# Designing a minibinder against an 8-oxo-dGTP diphosphatase

This site on the 8-oxo-dGTP diphosphatase from Allobacillus poses a mixed chemical problem. Basic side chains lie close to acidic ones, while nearby loops offer nonpolar surface and exposed backbone. A binder has to accommodate them all with one fold.

Target sequence: MEMKMKIRQMAVALLYKNGKVLFVQRDEHRTLLPGYLVPVGGHIEPGELNEPAQACVREIYEETGIREEEIDGLRLKYIIYRMKDEEVRVQYMFVGDVLTDRKLVNSDDEELVWLSSNELQNKKVTYACYSAVRHFEELGIQDDEIYLGTMNRLDGELHMSWAMLQDG

Starting binder, 81 residues: MSAYEKAYEFLKKVYGKILTEKEIRDIADYIDHLLSGDLPGGNEETAKEGTLAYIARLRKDPKYKELADFVEELYNEKFNN

Backbone model:
Amino acid sequence: MEMKMKIRQMAVALLYKNGKVLFVQRDEHRTLLPGYLVPVGGHIEPGELNEPAQACVREIYEETGIREEEIDGLRLKYIIYRMKDEEVRVQYMFVGDVLTDRKLVNSDDEELVWLSSNELQNKKVTYACYSAVRHFEELGIQDDEIYLGTMNRLDGELHMSWAMLQDG
Amino acid sequence: MSAYEKAYEFLKKVYGKILTEKEIRDIADYIDHLLSGDLPGGNEETAKEGTLAYIARLRKDPKYKELADFVEELYNEKFNN
Repeated sequence: MEMKMKIRQMAVALLYKNGKVLFVQRDEHRTLLPGYLVPVGGHIEPGELNEPAQACVREIYEETGIREEEIDGLRLKYIIYRMKDEEVRVQYMFVGDVLTDRKLVNSDDEELVWLSSNELQNKKVTYACYSAVRHFEELGIQDDEIYLGTMNRLDGELHMSWAMLQDG
Repeated sequence: MSAYEKAYEFLKKVYGKILTEKEIRDIADYIDHLLSGDLPGGNEETAKEGTLAYIARLRKDPKYKELADFVEELYNEKFNN
């Protein structure tokens, strides 16, 4: 067995409109993904390893039909690291404001829903997503800085530590 | 292997002819998050409860017996060993 540190990387979009974030509600009718809410996003493909913005734009279009020009100020805001199952998990989270009022196209098995941070408090979303939305609305929205997050389980509970990442 | 990788490989092998690549990744992600209790306020007890509820849901449909057995195996590996 080779001793290797695997890295699993995701690009995530926190897309805002009228104070709400866009989520994909996994199909409650099909039984395999009961009522789970995820932000727009997905795995970074091999050709995108140094281009998380490209992966993010691709995932936004694939899941919502929203084009990059329909988003104002799309930018990297959070990079979150976590160790799980001896794997480094990295999430590149982008924020941006959706400009279009047109009806978003849903797939047959998924629904697009707009939720406020208050609505997330008792919902089936990941802690990483919840923590980033909270930080953005409380502090992150006030600047254009990138924040580095380390997510650790301490005494059985997940905790996030944020540090500002500045160009040096 | 991580829980995500185990779930991905199982789904590809057993359900690859009826599930899309996207569906396989999404289900593997869900199983991974259930087992680790990645929800706000999540802990070992909520991870156990949520995973058992998922297993029970899967067992309601005989088509998903193999998936239910697989998730139960992961549950036992994580919580009963």

All structures and swap effects here are computed predictions, not measurements. Each mutant is made from, and compared with, the best design so far, called the reference. Swaps are always in the binder, and target residues are labelled as such.

## L58->E

What L58->E produces is unaltered predicted binding, so the reference stays. In helix 3, L58 only grazes target L32, and glutamate packs against it to no net benefit.

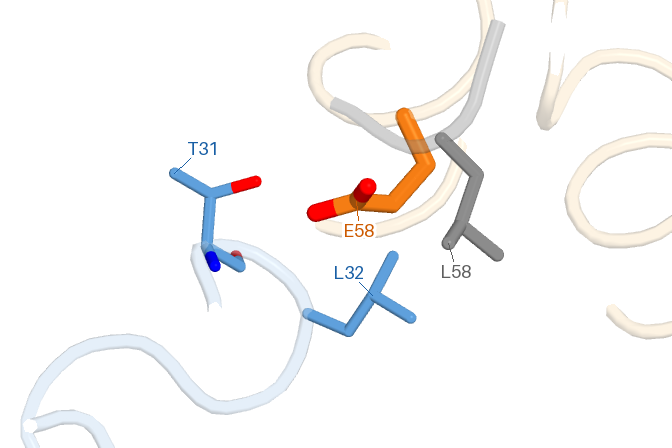
L58->E near target T31 and L32, with the old side chain gray, the new one orange and target residues blue. Here and below, any dashes link polar atoms that lie close in one sampled model; the description keeps to bonds found in a majority of the models.

## S2->H, E5->Y and D29->Y

This mutant's predicted affinity comes out far behind the reference. Y29 gains packing on target Y36 and V38, but H2 loses serine's hydrogen bond to target E87, and Y5 gives up salt bridges to target K6 and R8. Binder Y4 also releases target H43. Loosening the N-terminal contacts plausibly outweighs the new packing.

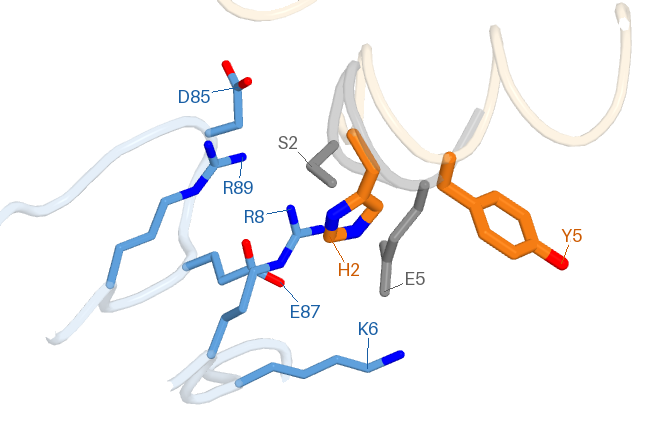
S2->H and E5->Y with target K6, R8, D85 and E87.

## L58->A

With L58->A, affinity probably stays level, and the reference is retained. Alanine merely brushes target T31 and L32. Since both shortening and charging this side chain are tolerated, it appears to contribute little.

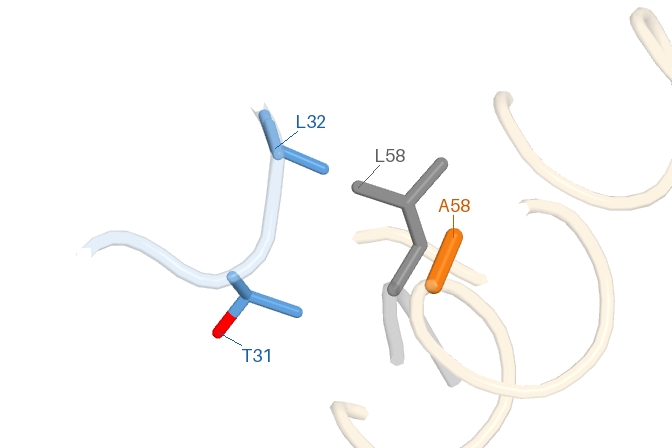
L58->A beside target T31 and L32.

## D32->G, S36->L and L39->E

Together these swaps produce weaker predicted binding. In helix 2, glycine removes salt bridges to target K84 and R89, and leucine cannot keep serine's hydrogen bond to target K84. In the following loop, E39 largely loses leucine's packing on target K124 and V125. Any of these losses could be responsible.

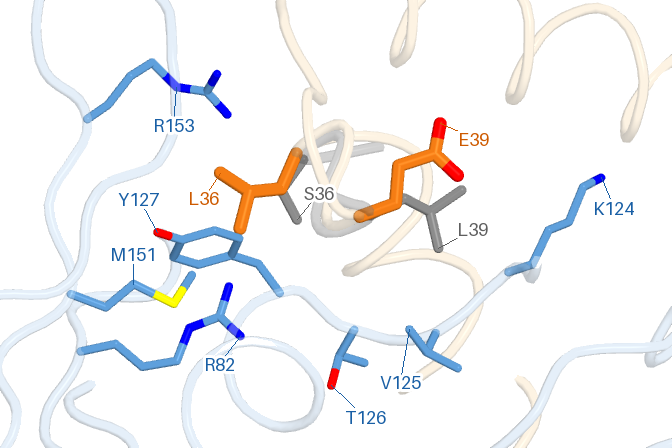
L39->E and S36->L with target R82, K124, V125 and R153.

## T46->S

The predicted affinity of T46->S comes out ahead, making it the new reference. Neither residue at this helix 3 position holds a target contact. Elsewhere, binder Y30 gains a hydrogen bond to target K124 and binder L39 adds packing, while binder P40 loses some. The effect is presumably indirect.

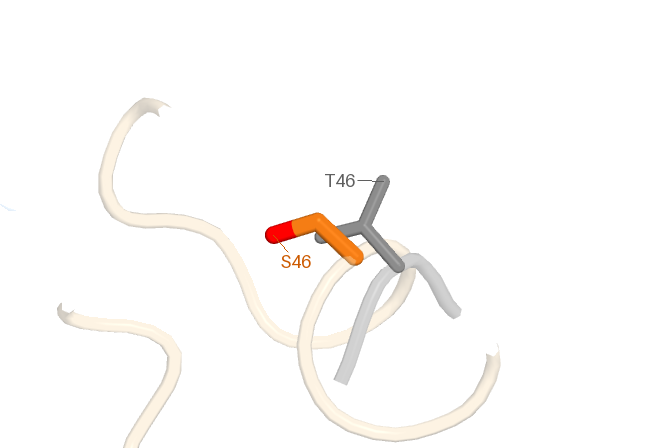
T46->S, with no target residue close enough to draw.

## A3->N

Affinity probably stays level with A3->N, which is not kept. This helix 1 residue hydrogen-bonds to target D85 through its backbone, which asparagine does as well as alanine.

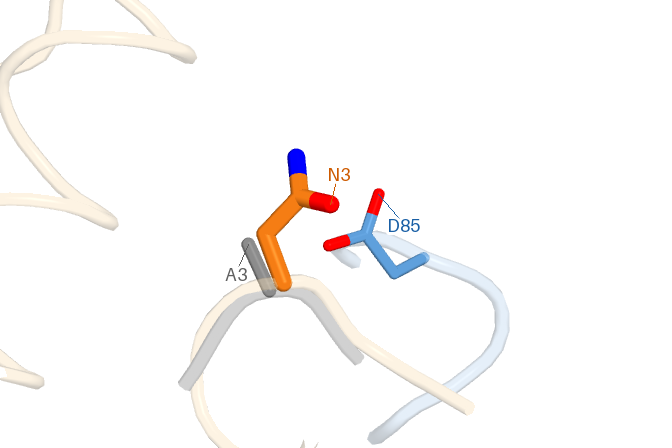
A3->N beside target D85.

## R25->V

What R25->V produces is weaker modelled binding. Arginine reaches from helix 2 to form a salt bridge with target E45, whereas valine only skims target H43. Binder Y30 also loses its bond to target K124. The cost may come from replacing a long polar side chain with a short, branched one less suited to a helix.

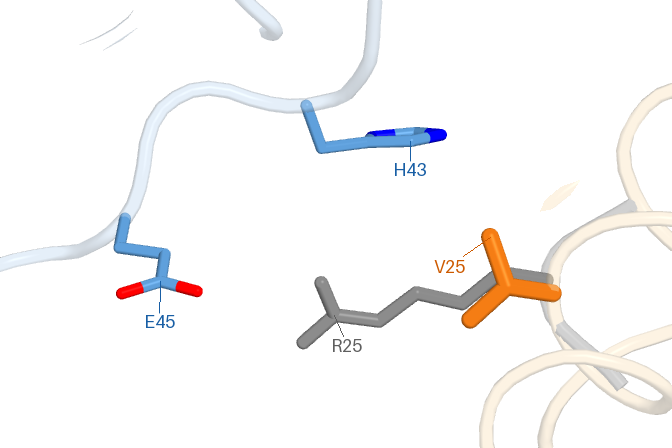
R25->V with target H43 and E45.

## L39->F

In predicted affinity, L39->F comes out even, leaving the reference in place. Phenylalanine preserves packing on target Y36, K124 and V125, though not T126. Another hydrophobic side chain seems acceptable here, but extra bulk earns nothing.

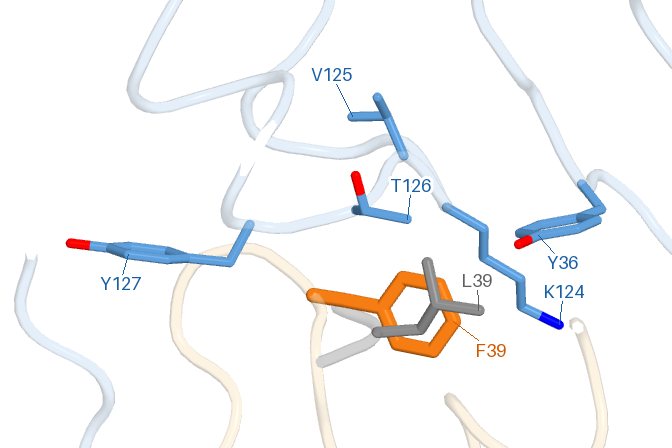
L39->F among target Y36, K124, V125 and T126.

## P40->V, D61->E and E73->K

This mutant's affinity probably rises above the reference, and all three swaps carry forward. P40 has little contact, whereas V40 packs on target Q121, V125 and Y130 and forms a backbone hydrogen bond with V125. Unlike proline, valine has a backbone NH to donate.

The longer E61 reaches target T31 with a hydrogen bond, while position 73 in helix 4 remains off the interface. Both sets of new contacts are plausible contributors, but no swap is tested alone.

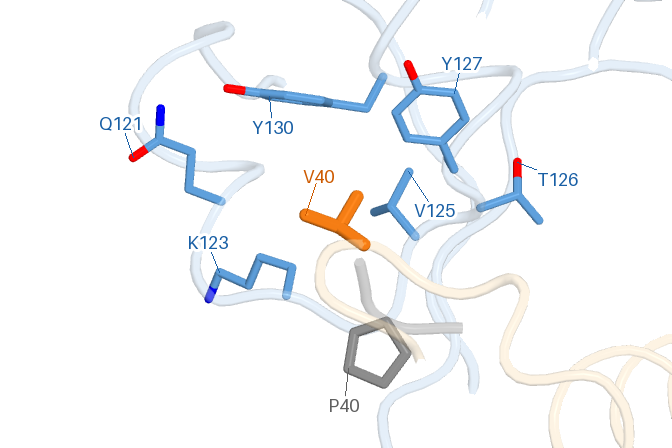
P40->V with target Q121, V125 and Y130.

## E23->Q, R25->Q and L58->I

These swaps produce unaltered predicted binding and are not adopted. Q23 removes a like-charge approach to target D109 and hydrogen-bonds to target H29, while I58 packs on target T31 and L32. Q25 loses the salt bridge to target E45. Either gains offset that loss, or glutamine substitutes for arginine better than valine does.

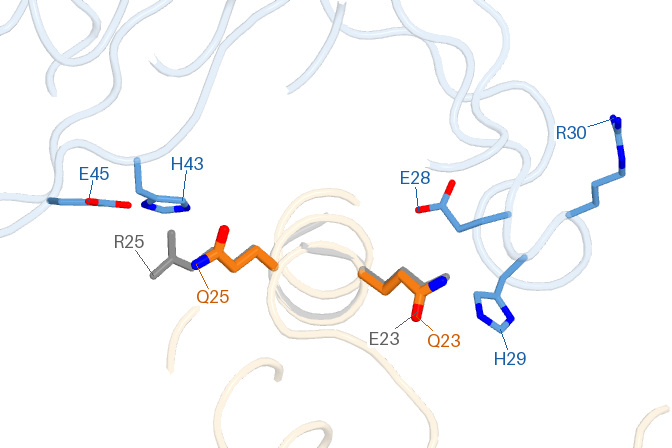
E23->Q and R25->Q near target H29, H43 and E45.

## K22->N, D38->L and L39->Q

Predicted affinity comes out far behind, and the binder has no reliable placement from which to read new contacts. In the reference, K22 pairs with target E63, L39 packs on target V125 and its neighbours, and D38 forms salt bridges with target R82, K84 and R153. Removing the carboxylate from that basic cluster is a likely cause, though the other swaps may share it.

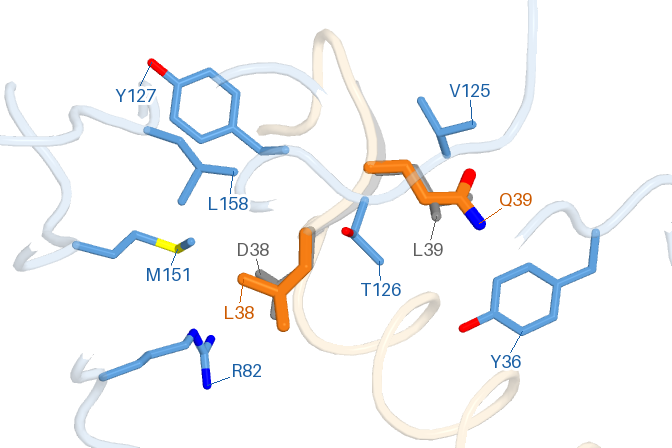
D38->L and L39->Q with target Y36, R82, V125 and L158.

## I18->K

With I18->K, affinity probably rises, and this mutant becomes the reference. Neither side chain at this helix 1 position contacts the target steadily. Binder E61 gains packing on target T31 and binder D26 loses packing on target R26, which does not explain the improvement.

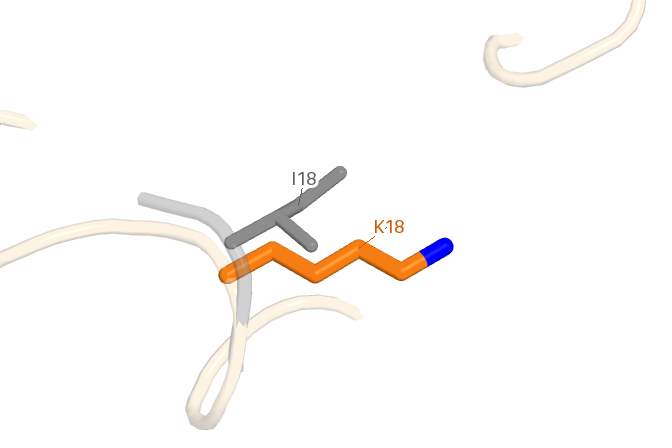
I18->K, with no target residue within drawing range.

## A3->Y, I27->L and Y64->F

What this trio produces is much weaker predicted binding. Yet Y3 keeps the backbone bond to target D85, L27 still packs on target L32 and L33, and F64 still packs on target T31 and L32. The contacts do not account for the drop, a reminder that keeping the same partners guarantees little.

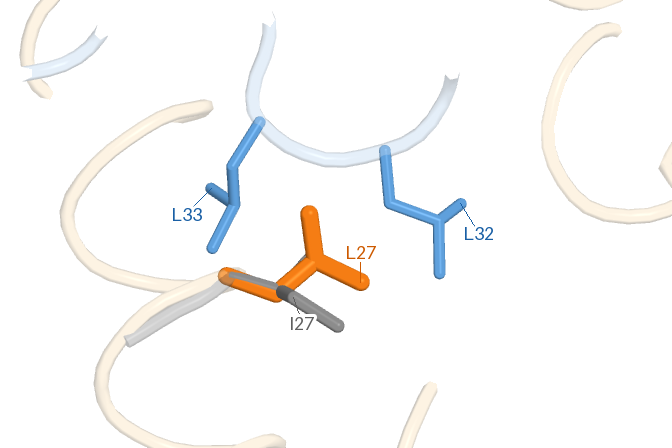
I27->L against target L32 and L33.

## G37->S

The computed affinity of G37->S comes out far behind. Serine keeps the backbone hydrogen bond to target R153, but neighbouring binder D38 loses packing on target L158, and binder Y30 loses its bond to target K124. Glycine permits backbone angles that other residues resist, so a side chain may strain this loop where it leaves helix 2.

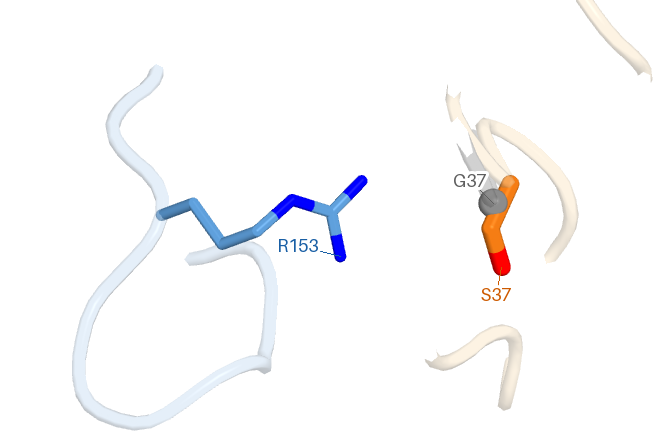
G37->S beside target R153.

## D32->E, G37->W and V40->P

Affinity probably sinks far below the reference. E32 keeps a salt bridge to target R89 and trades the one with K84 for R8. W37 loses the backbone bond to target R153, and P40 loses that to target V125. The result fits a need for glycine at 37, although this mutant cannot separate the causes.

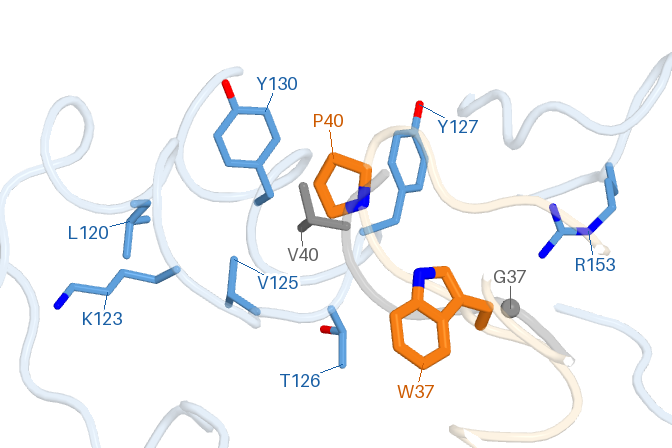
V40->P and G37->W with target V125, Y127, Y130 and R153.

## Y30->F, E61->R and Y64->S

These swaps produce much weaker modelled binding. F30 still packs on target L33, P34 and Y36 but lacks the hydroxyl that bonds to target K124. R61 loses the hydrogen bond to target T31, and S64 is too small to keep tyrosine's packing on target T31 and L32. The losses may add up.

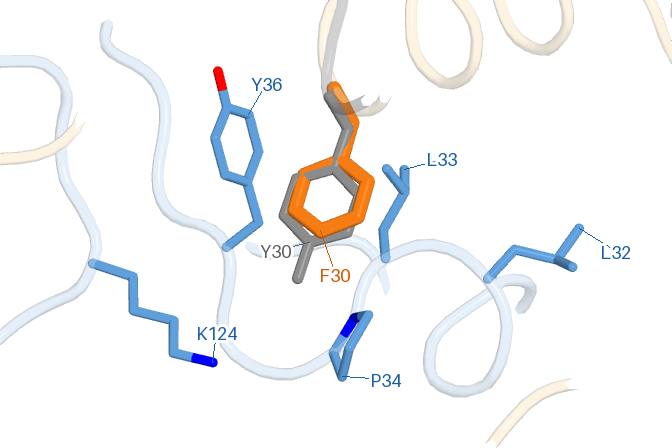
Y30->F with target L33, P34, Y36 and K124.

## S36->R

In predicted affinity, S36->R comes out behind. Arginine gains a salt bridge to target D85 but brings positive charge close to target R82 and K84. Like leucine earlier, it loses serine's hydrogen bond to target K84, suggesting that a small polar residue fits better.

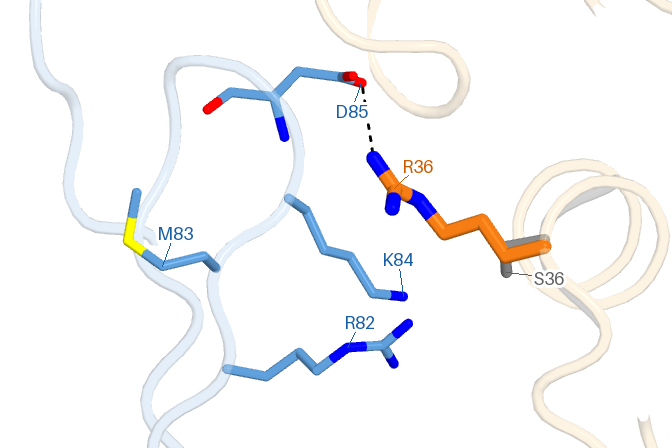
S36->R with target R82, K84 and D85.

## The resulting design

The best design overall carries I18->K, P40->V, T46->S, D61->E and E73->K. It is predicted to bind far better than the start, with a confidently modelled interface.

Final sequence: MSAYEKAYEFLKKVYGKKLTEKEIRDIADYIDHLLSGDLVGGNEESAKEGTLAYIARLRKEPKYKELADFVEKLYNEKFNN

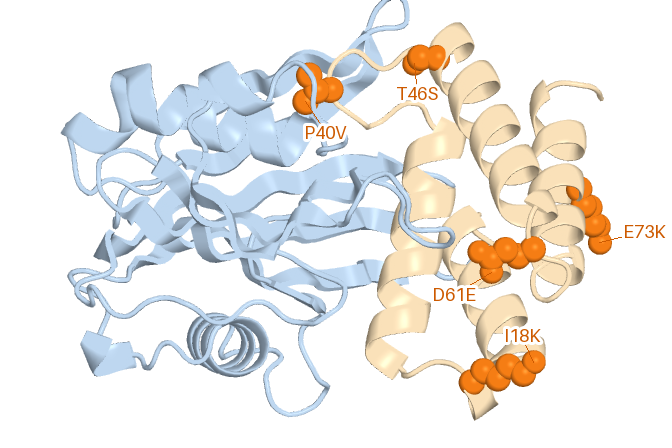
The final complex, with the target pale blue, the binder pale orange and side chains that differ from the start as orange spheres.

## What the target wants from a binder

The predictions favor acidic residues at binder positions 32 and 38, facing the basic cluster of target R82, K84, R89 and R153. Between them, keep small polar S36 and, especially, G37. Next should come a hydrophobic residue at 39, leucine or phenylalanine, and valine at 40, which offers target V125 both packing and a backbone bond.

Along target T31 to Y36, the favored design packs I27, Y30, Y54 and Y64, with E61 adding a hydrogen bond. At the N-terminus, Y4 lies on target R8 and H43, and E5 pairs with target K6. Much of this evidence comes from combined swaps or modelled contacts alone.

Position 25 appears to prefer a long polar side chain, while 58 is tolerant. K18 and S46 help in the predictions without steady target contact. Avoid a side chain at 37, arginine at 36 and valine at 25, and be wary of removing the acids that face the basic cluster.